# Maturing a Nanobody Against a Bacterial Toxin, One Substitution at a Time

The target is a toxin protein from the bacterium Caulobacter, and the sequence used here may be only one domain of it.

Target sequence: MSGYRLSFLARRDIDDIRAYSKAQWGPRRAAAYLRDIQRAFDLVGSHPAAGRQDERLISVYRRHTVGSHVIFYRSASQMTLIVRILHQQMDPSSHL

The site lies mostly on helices, with an edge of strand. Its character is basic: R11, R18, K22, R28 and R35 all sit there. Between them lie apolar residues (I14, P27, A31, L34, with L6 on the strand) and a more polar end formed by Y4, Q38 and D42. A binder therefore has three things to work with: positive charge to neutralize, small greasy patches to cover, and polar groups to satisfy.

The binder is a nanobody, a single antibody domain that reaches its target through three loops, CDR1, CDR2 and CDR3. Residues are numbered sequentially along the chain.

Starting design: QVQLQESGGGLVQAGGSLRLSCAASGNISSYSTMGWYRQAPGKEREFVASIDSYGDTNYADSVKGRFTISRDNAKNTVYLQMNSLKPEDTAVYYCAVGPWGPGTDEEEYDYWGQGTQVTVSS

In the starting model, CDR1 lies near the target's Y4 and Q38, CDR2 reaches L6 and R11 through Y54, and CDR3 supplies W100 and a run of acids facing the arginines and lysine. Nothing here was measured: the structures are models, and each verdict on binding is a prediction derived from scoring a modelled interface.

## D56V

D56 sits in CDR2, and this substitution replaced its acid with a small apolar side chain. The D56V variant of the binder was predicted to keep its affinity, about level with the starting design, which remained the current lead. D56 had no lasting contact with the target, and V56 only grazed the target's R11. With so little at stake before or after, a neutral result is unsurprising.

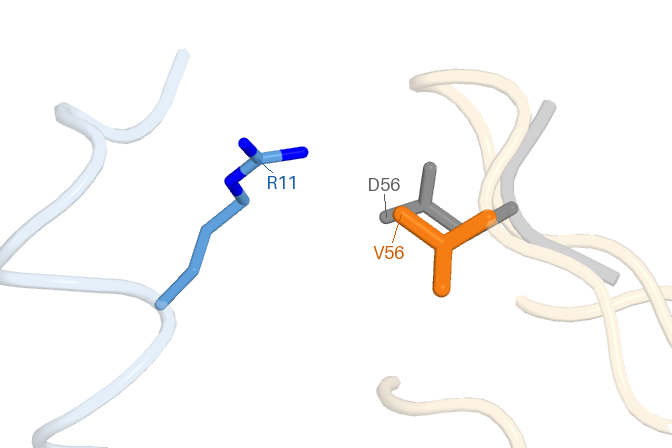
D56V in close-up, with the old side chain in gray, the new one in orange and the target's R11 in blue. The close-ups each come from a single predicted structure, whose polar contacts are dashed; the text goes by what most predictions agree on, which may be fewer bonds.

## Y54S

Also in CDR2, Y54 was exchanged for a much smaller serine. The Y54S variant's predicted binding to the target underperformed the current lead, so Y54 stayed. The tyrosine had packed against the target's L6 and R11, and its side chain hydrogen-bonded to the backbone of L6. The model could not place S54 with confidence. Serine is polar but has no ring, so the likely loss is the aromatic surface over R11 and L6.

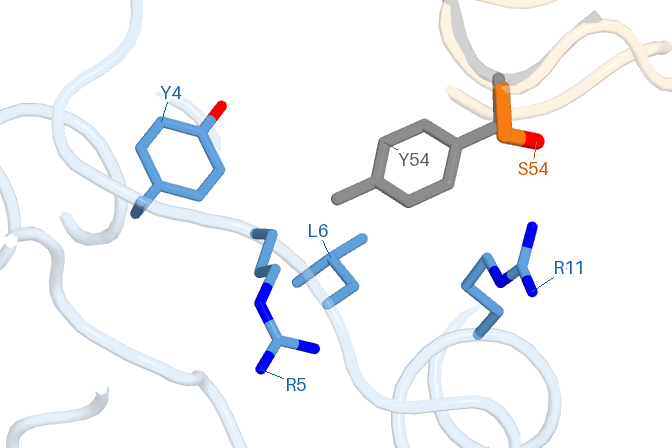
Y54S laid onto the earlier design's pose, with the target's Y4, R5, L6 and R11.

## S32R

In CDR1, S32 was replaced by a long, positively charged arginine. With S32R, the complex with the target was predicted to form less readily, and the lead was unchanged. S32 had made only slight contact with the target's Q38, and the position of R32 could not be modelled reliably. A plausible reason is charge: the site is already rich in arginine and lysine, so another positive group is poorly matched to it.

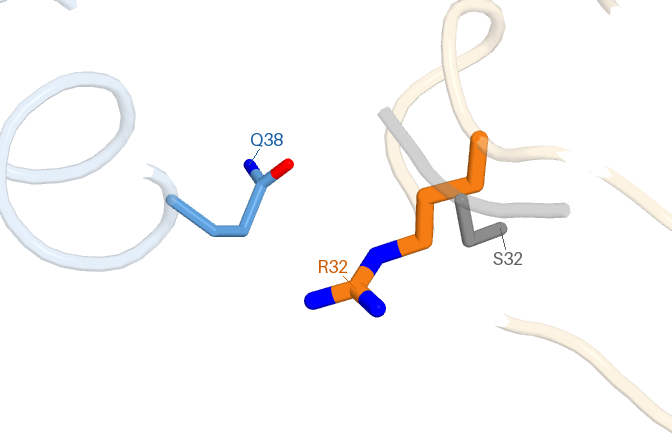
S32R in close-up, with the target's Q38.

## G101L

G101 lies in CDR3 beside the tryptophan, and here it gained a bulky apolar side chain. The G101L variant was predicted to lose affinity, and the glycine was kept. G101 had touched the target's R18 only lightly, and L101 had no dependable placement. Leucine has no charge or polar group to offer an arginine, which may be part of the problem, though the contacts alone do not settle it.

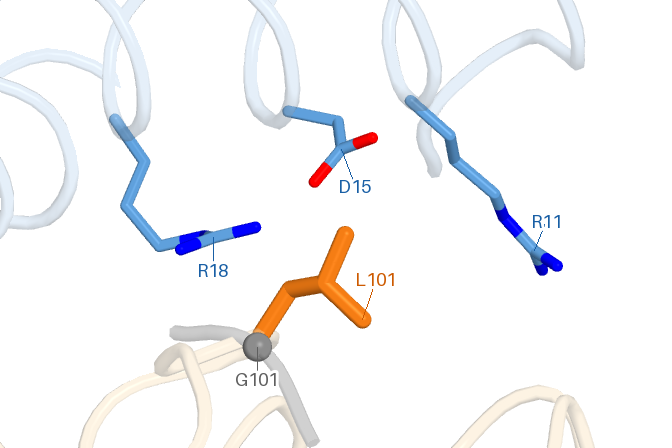
G101L in close-up, with the target's R11, D15 and R18.

## W100K

At the neighboring CDR3 position, W100 was swapped for lysine. The W100K variant's predicted binding fell far short of the current lead, which kept its tryptophan. W100 had covered the target's I14 and L34, both apolar, whereas K100 could not be positioned with confidence. The inference is simple: a charged, flexible chain is a poor replacement for a broad aromatic ring over greasy residues.

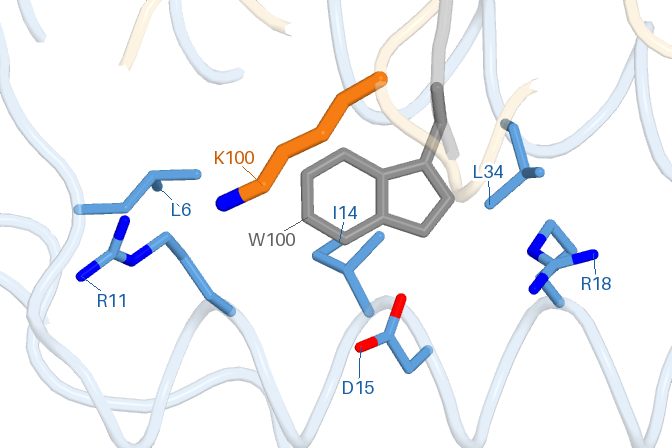
W100K laid onto the earlier design's pose, with the target's L6, R11, I14, D15, R18 and L34.

## D105L

D105, one of the CDR3 acids, became leucine. With D105L, the complex was predicted to form about as readily as before, so the lead did not change. D105 had formed a salt bridge with the target's K22. L105 packed against K22 and P27 instead, while E108 elsewhere in the loop lost its own salt bridge to K22. Apolar contact seems to have roughly offset the lost charge pairing.

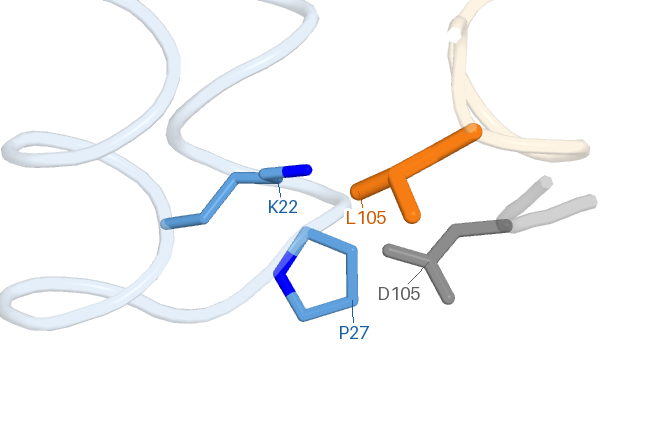
D105L in close-up, with the target's K22 and P27.

## S29Y

S29 is in CDR1, and this substitution gave it a large aromatic side chain. The S29Y variant was predicted to lose affinity relative to the lead, so the serine remained. S29 had hydrogen-bonded to the target's Q38 and D42 and rested against Q38. No trustworthy position emerged for Y29. Size is the likely difficulty, since a small polar residue was already well engaged there.

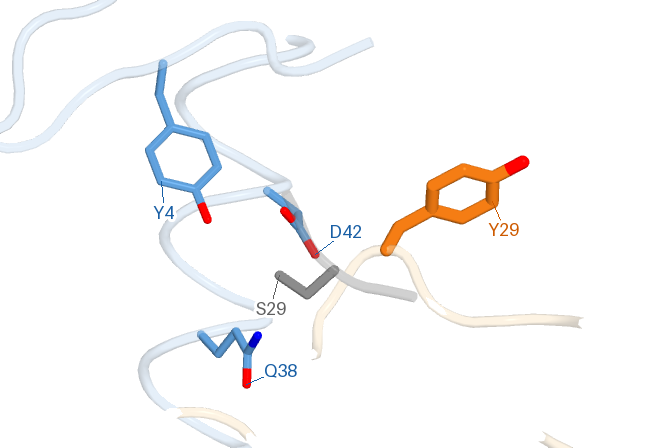
S29Y laid onto the earlier design's pose, with the target's Y4, Q38 and D42.

## Y31S

Two positions along CDR1, Y31 was cut down to serine. The Y31S variant's predicted binding far outperformed the running best, and it became the current lead. Y31 had packed on the target's Y4 and L6 while its backbone hydrogen-bonded to Y4 and Q38. S31 bonded to the same two residues through its side chain.

The neighbors shifted too. S32 gained a hydrogen bond to the target's R35, and P99 in CDR3 now packed on A31 and L34. In exchange, S29 lost its bonds to Q38 and D42, and S30 its contact with Y4. Perhaps the smaller side chain let the surrounding loops settle better.

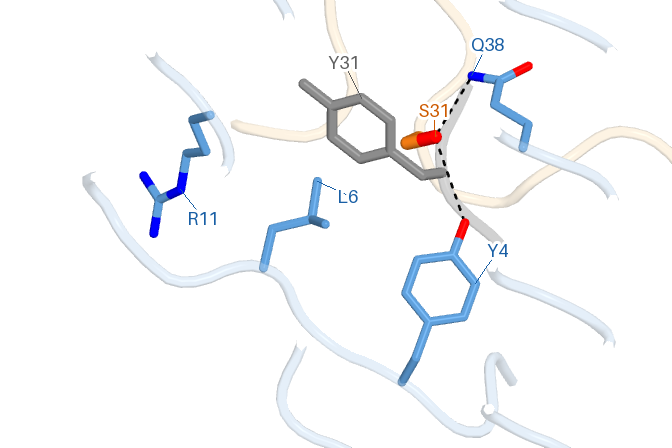
Y31S in close-up, with the target's Y4, L6, R11 and Q38.

## G98W

Working now from the lead with S31, G98 in CDR3 was replaced by tryptophan, the largest side chain available. With G98W, the complex was predicted to form less readily, and G98 was retained. The glycine had brushed the target's R35, while W98 found no lasting contact at all. S31, Y54 and D105 each gained a contact, but S32 lost its hydrogen bond to R35. The added bulk brought no contact of its own, and the gains elsewhere evidently did not compensate.

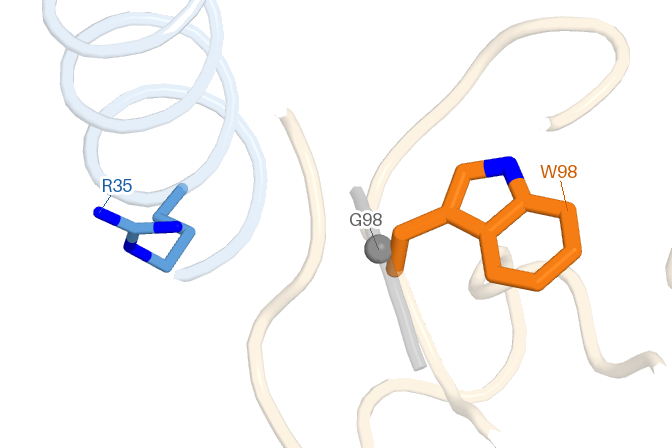
G98W in close-up, with the target's R35.

## G98D

The same glycine was then changed to aspartate, a smaller and negatively charged residue. The G98D variant was predicted to lose a great deal of affinity, so the lead stood. Near R35 an acid might look attractive, yet D98 could not be placed reliably. The contacts do not explain why it fared so badly; nearby opposite charge was evidently not enough.

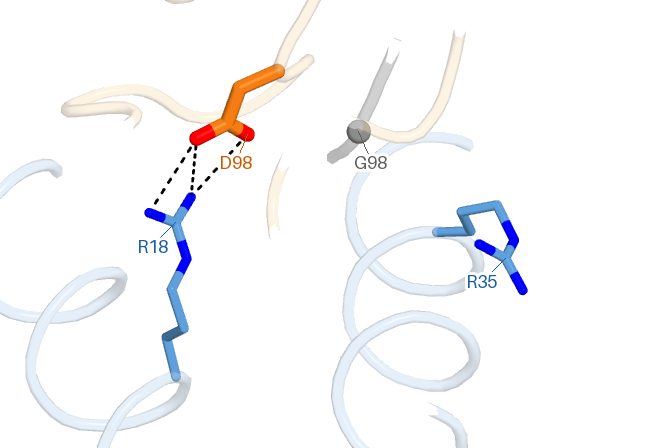
G98D in close-up, with the target's R18 and R35.

## S32G

Back in CDR1, S32 was reduced to glycine. The S32G variant's predicted binding was far below that of the current lead, which kept S32. In the lead, S32 hydrogen-bonded to the target's R35; G32 has no side chain to do so and made no steady contact. P99 also lost its packing on A31, L34 and R35. New contacts from S29, S30 and Y54 did not make up the difference. The missing hydroxyl is the plainest explanation.

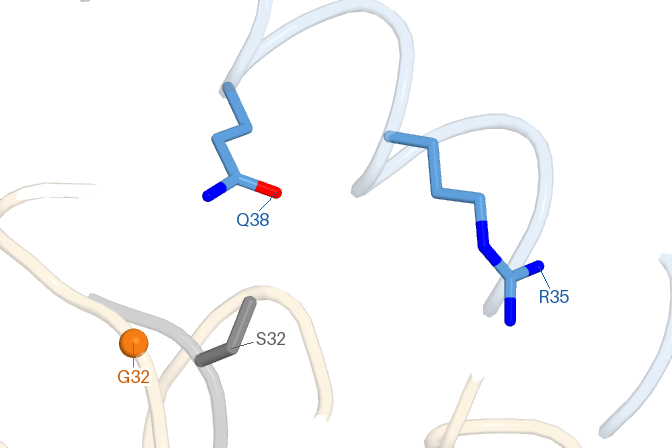
S32G in close-up, with the target's R35 and Q38.

## S29Y in the S31 background

Tyrosine at position 29 was tried again, this time beside S31. With S29Y, the complex was predicted to form much less readily than the lead, and S29 was kept. S29 had hydrogen-bonded to the target's Y4 and packed on Q38; Y29 retained only the packing. S31 lost its hydrogen bonds to Y4 and Q38, and S32 its bond to R35, although S30, S31 and Y54 picked up other contacts. As before, bulk in this polar corner is the likely cause.

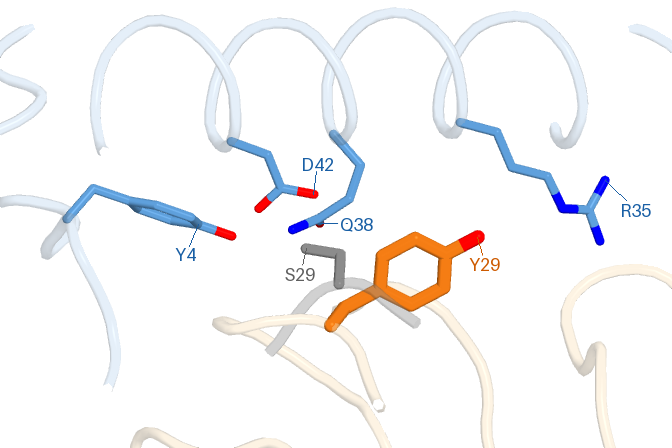
S29Y in the S31 background, with the target's Y4, R35, Q38 and D42.

## E108D

E108, in the acidic stretch of CDR3, was shortened to aspartate with its charge intact. The E108D variant was predicted to lose much of its affinity, leaving the lead in place. E108 had formed salt bridges with the target's R18 and K22 and packed on K22 and P27. D108 held only the salt bridge to K22. S32 and P99 also lost contacts, despite some gains in CDR1. The shorter side chain probably cannot serve both basic residues.

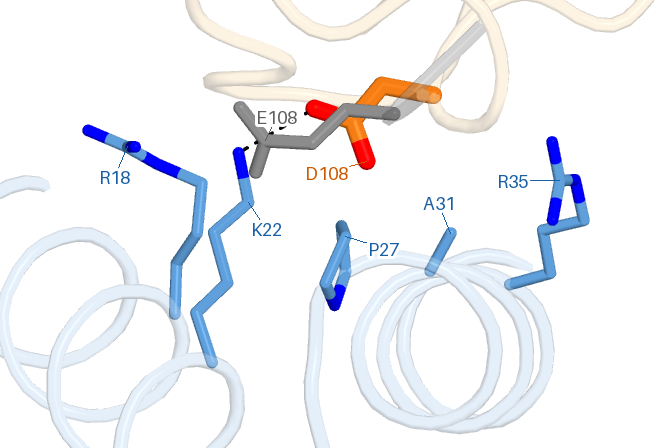
E108D in close-up, with the target's R18, K22, P27, A31 and R35.

## Y54F

Y54 in CDR2 came up again, now losing only its hydroxyl. The Y54F variant's predicted binding outperformed the running best, and the lead now carried both S31 and F54. Y54 had been packing on the target's R11, and F54 did the same. The new contacts were in CDR1: N27 and S29 hydrogen-bonded to D42, and the backbone of I28 to R35. The ring seems to be what matters here, but its own contacts do not show why CDR1 improved.

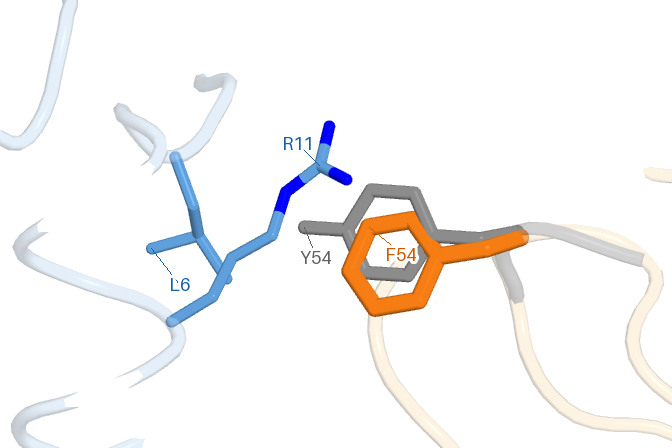
Y54F in close-up, with the target's L6 and R11.

## W100Y

W100 was next exchanged for tyrosine, another aromatic residue. With W100Y, the complex was predicted to form about as readily, so the tryptophan stayed. W100 had packed on the target's L6, R11 and I14 and hydrogen-bonded to D15. Y100 kept the contact with I14 and the bond to D15, and packed on D15 as well. Both side chains pair an aromatic ring with a hydrogen-bonding group, which may be why they proved interchangeable.

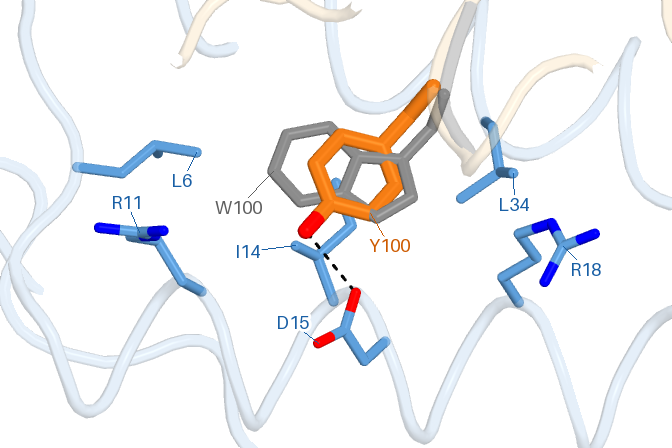
W100Y in close-up, with the target's L6, R11, I14, D15, R18 and L34.

## S30A

Finally, S30 in CDR1 lost its hydroxyl and became alanine. The S30A variant was predicted to keep its affinity, level with the lead, which was not replaced. S30 had only skimmed the target's Y4, whereas A30 packed on Y4 and hydrogen-bonded to it through its backbone. The serine's hydroxyl was apparently doing little, and the extra contacts brought no clear benefit.

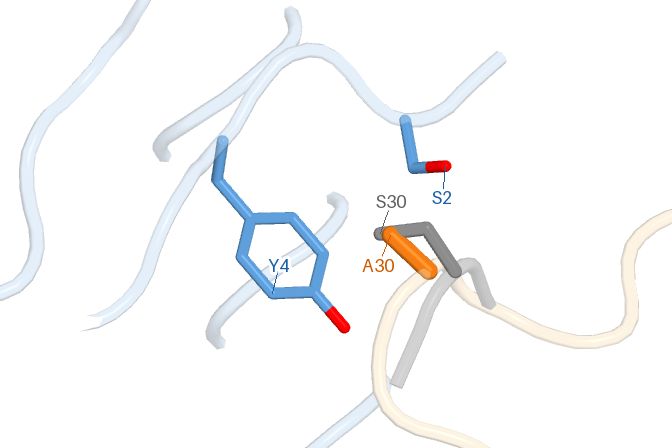
S30A in close-up, with the target's S2 and Y4.

## The final design

The overall best is the lead carrying Y31S + Y54F, predicted to bind far better than the starting design.

Final design: QVQLQESGGGLVQAGGSLRLSCAASGNISSSSTMGWYRQAPGKEREFVASIDSFGDTNYADSVKGRFTISRDNAKNTVYLQMNSLKPEDTAVYYCAVGPWGPGTDEEEYDYWGQGTQVTVSS

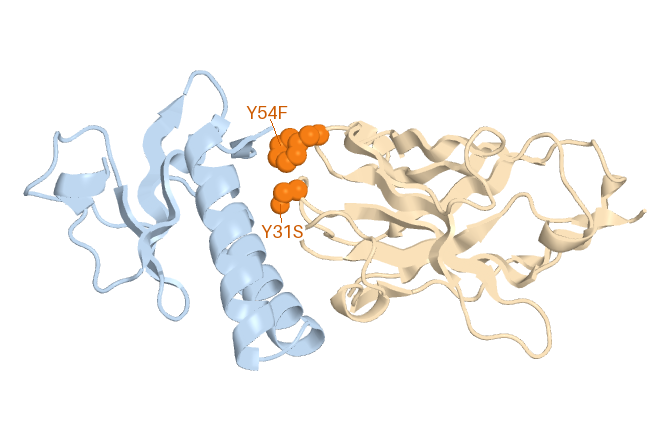
The whole final complex, with the target in pale blue, the binder in pale orange and the side chains that differ from the start shown as orange spheres.

## What this target wants from a binder

The predictions favor a CDR1 of small polar residues facing the target's Y4, R35, Q38 and D42. Serine did best at 31, where it replaced tyrosine. At 29, tyrosine lost out in both backgrounds. At 32, neither arginine nor glycine matched serine, which suggests a need for a modest polar group without added positive charge.

In CDR2, position 54 favors an aromatic ring over the target's R11. Phenylalanine beat tyrosine and serine fell behind, though the two were tested in different backgrounds.

In CDR3, position 100 calls for an aromatic side chain over I14 and its neighbors: tryptophan and tyrosine were level, and lysine was far worse. Position 108 favors glutamate, whose length appears to matter as well as its charge, because it bridges R18 and K22. P99, E107 and D110 also make contacts in the final model, with A31, L34, R35, P27 and R28 among their partners, but they were never varied, so their importance is untested.

Glycine is the safer choice at 98 and 101, where every replacement tried was predicted to do worse. Positions 30, 56 and 105 look more tolerant, at least for the single change tried at each. Above all, the predictions advise against putting positive charge into this already basic site, against bulk where a small polar residue is engaged, and against assuming that any acid near an arginine will help.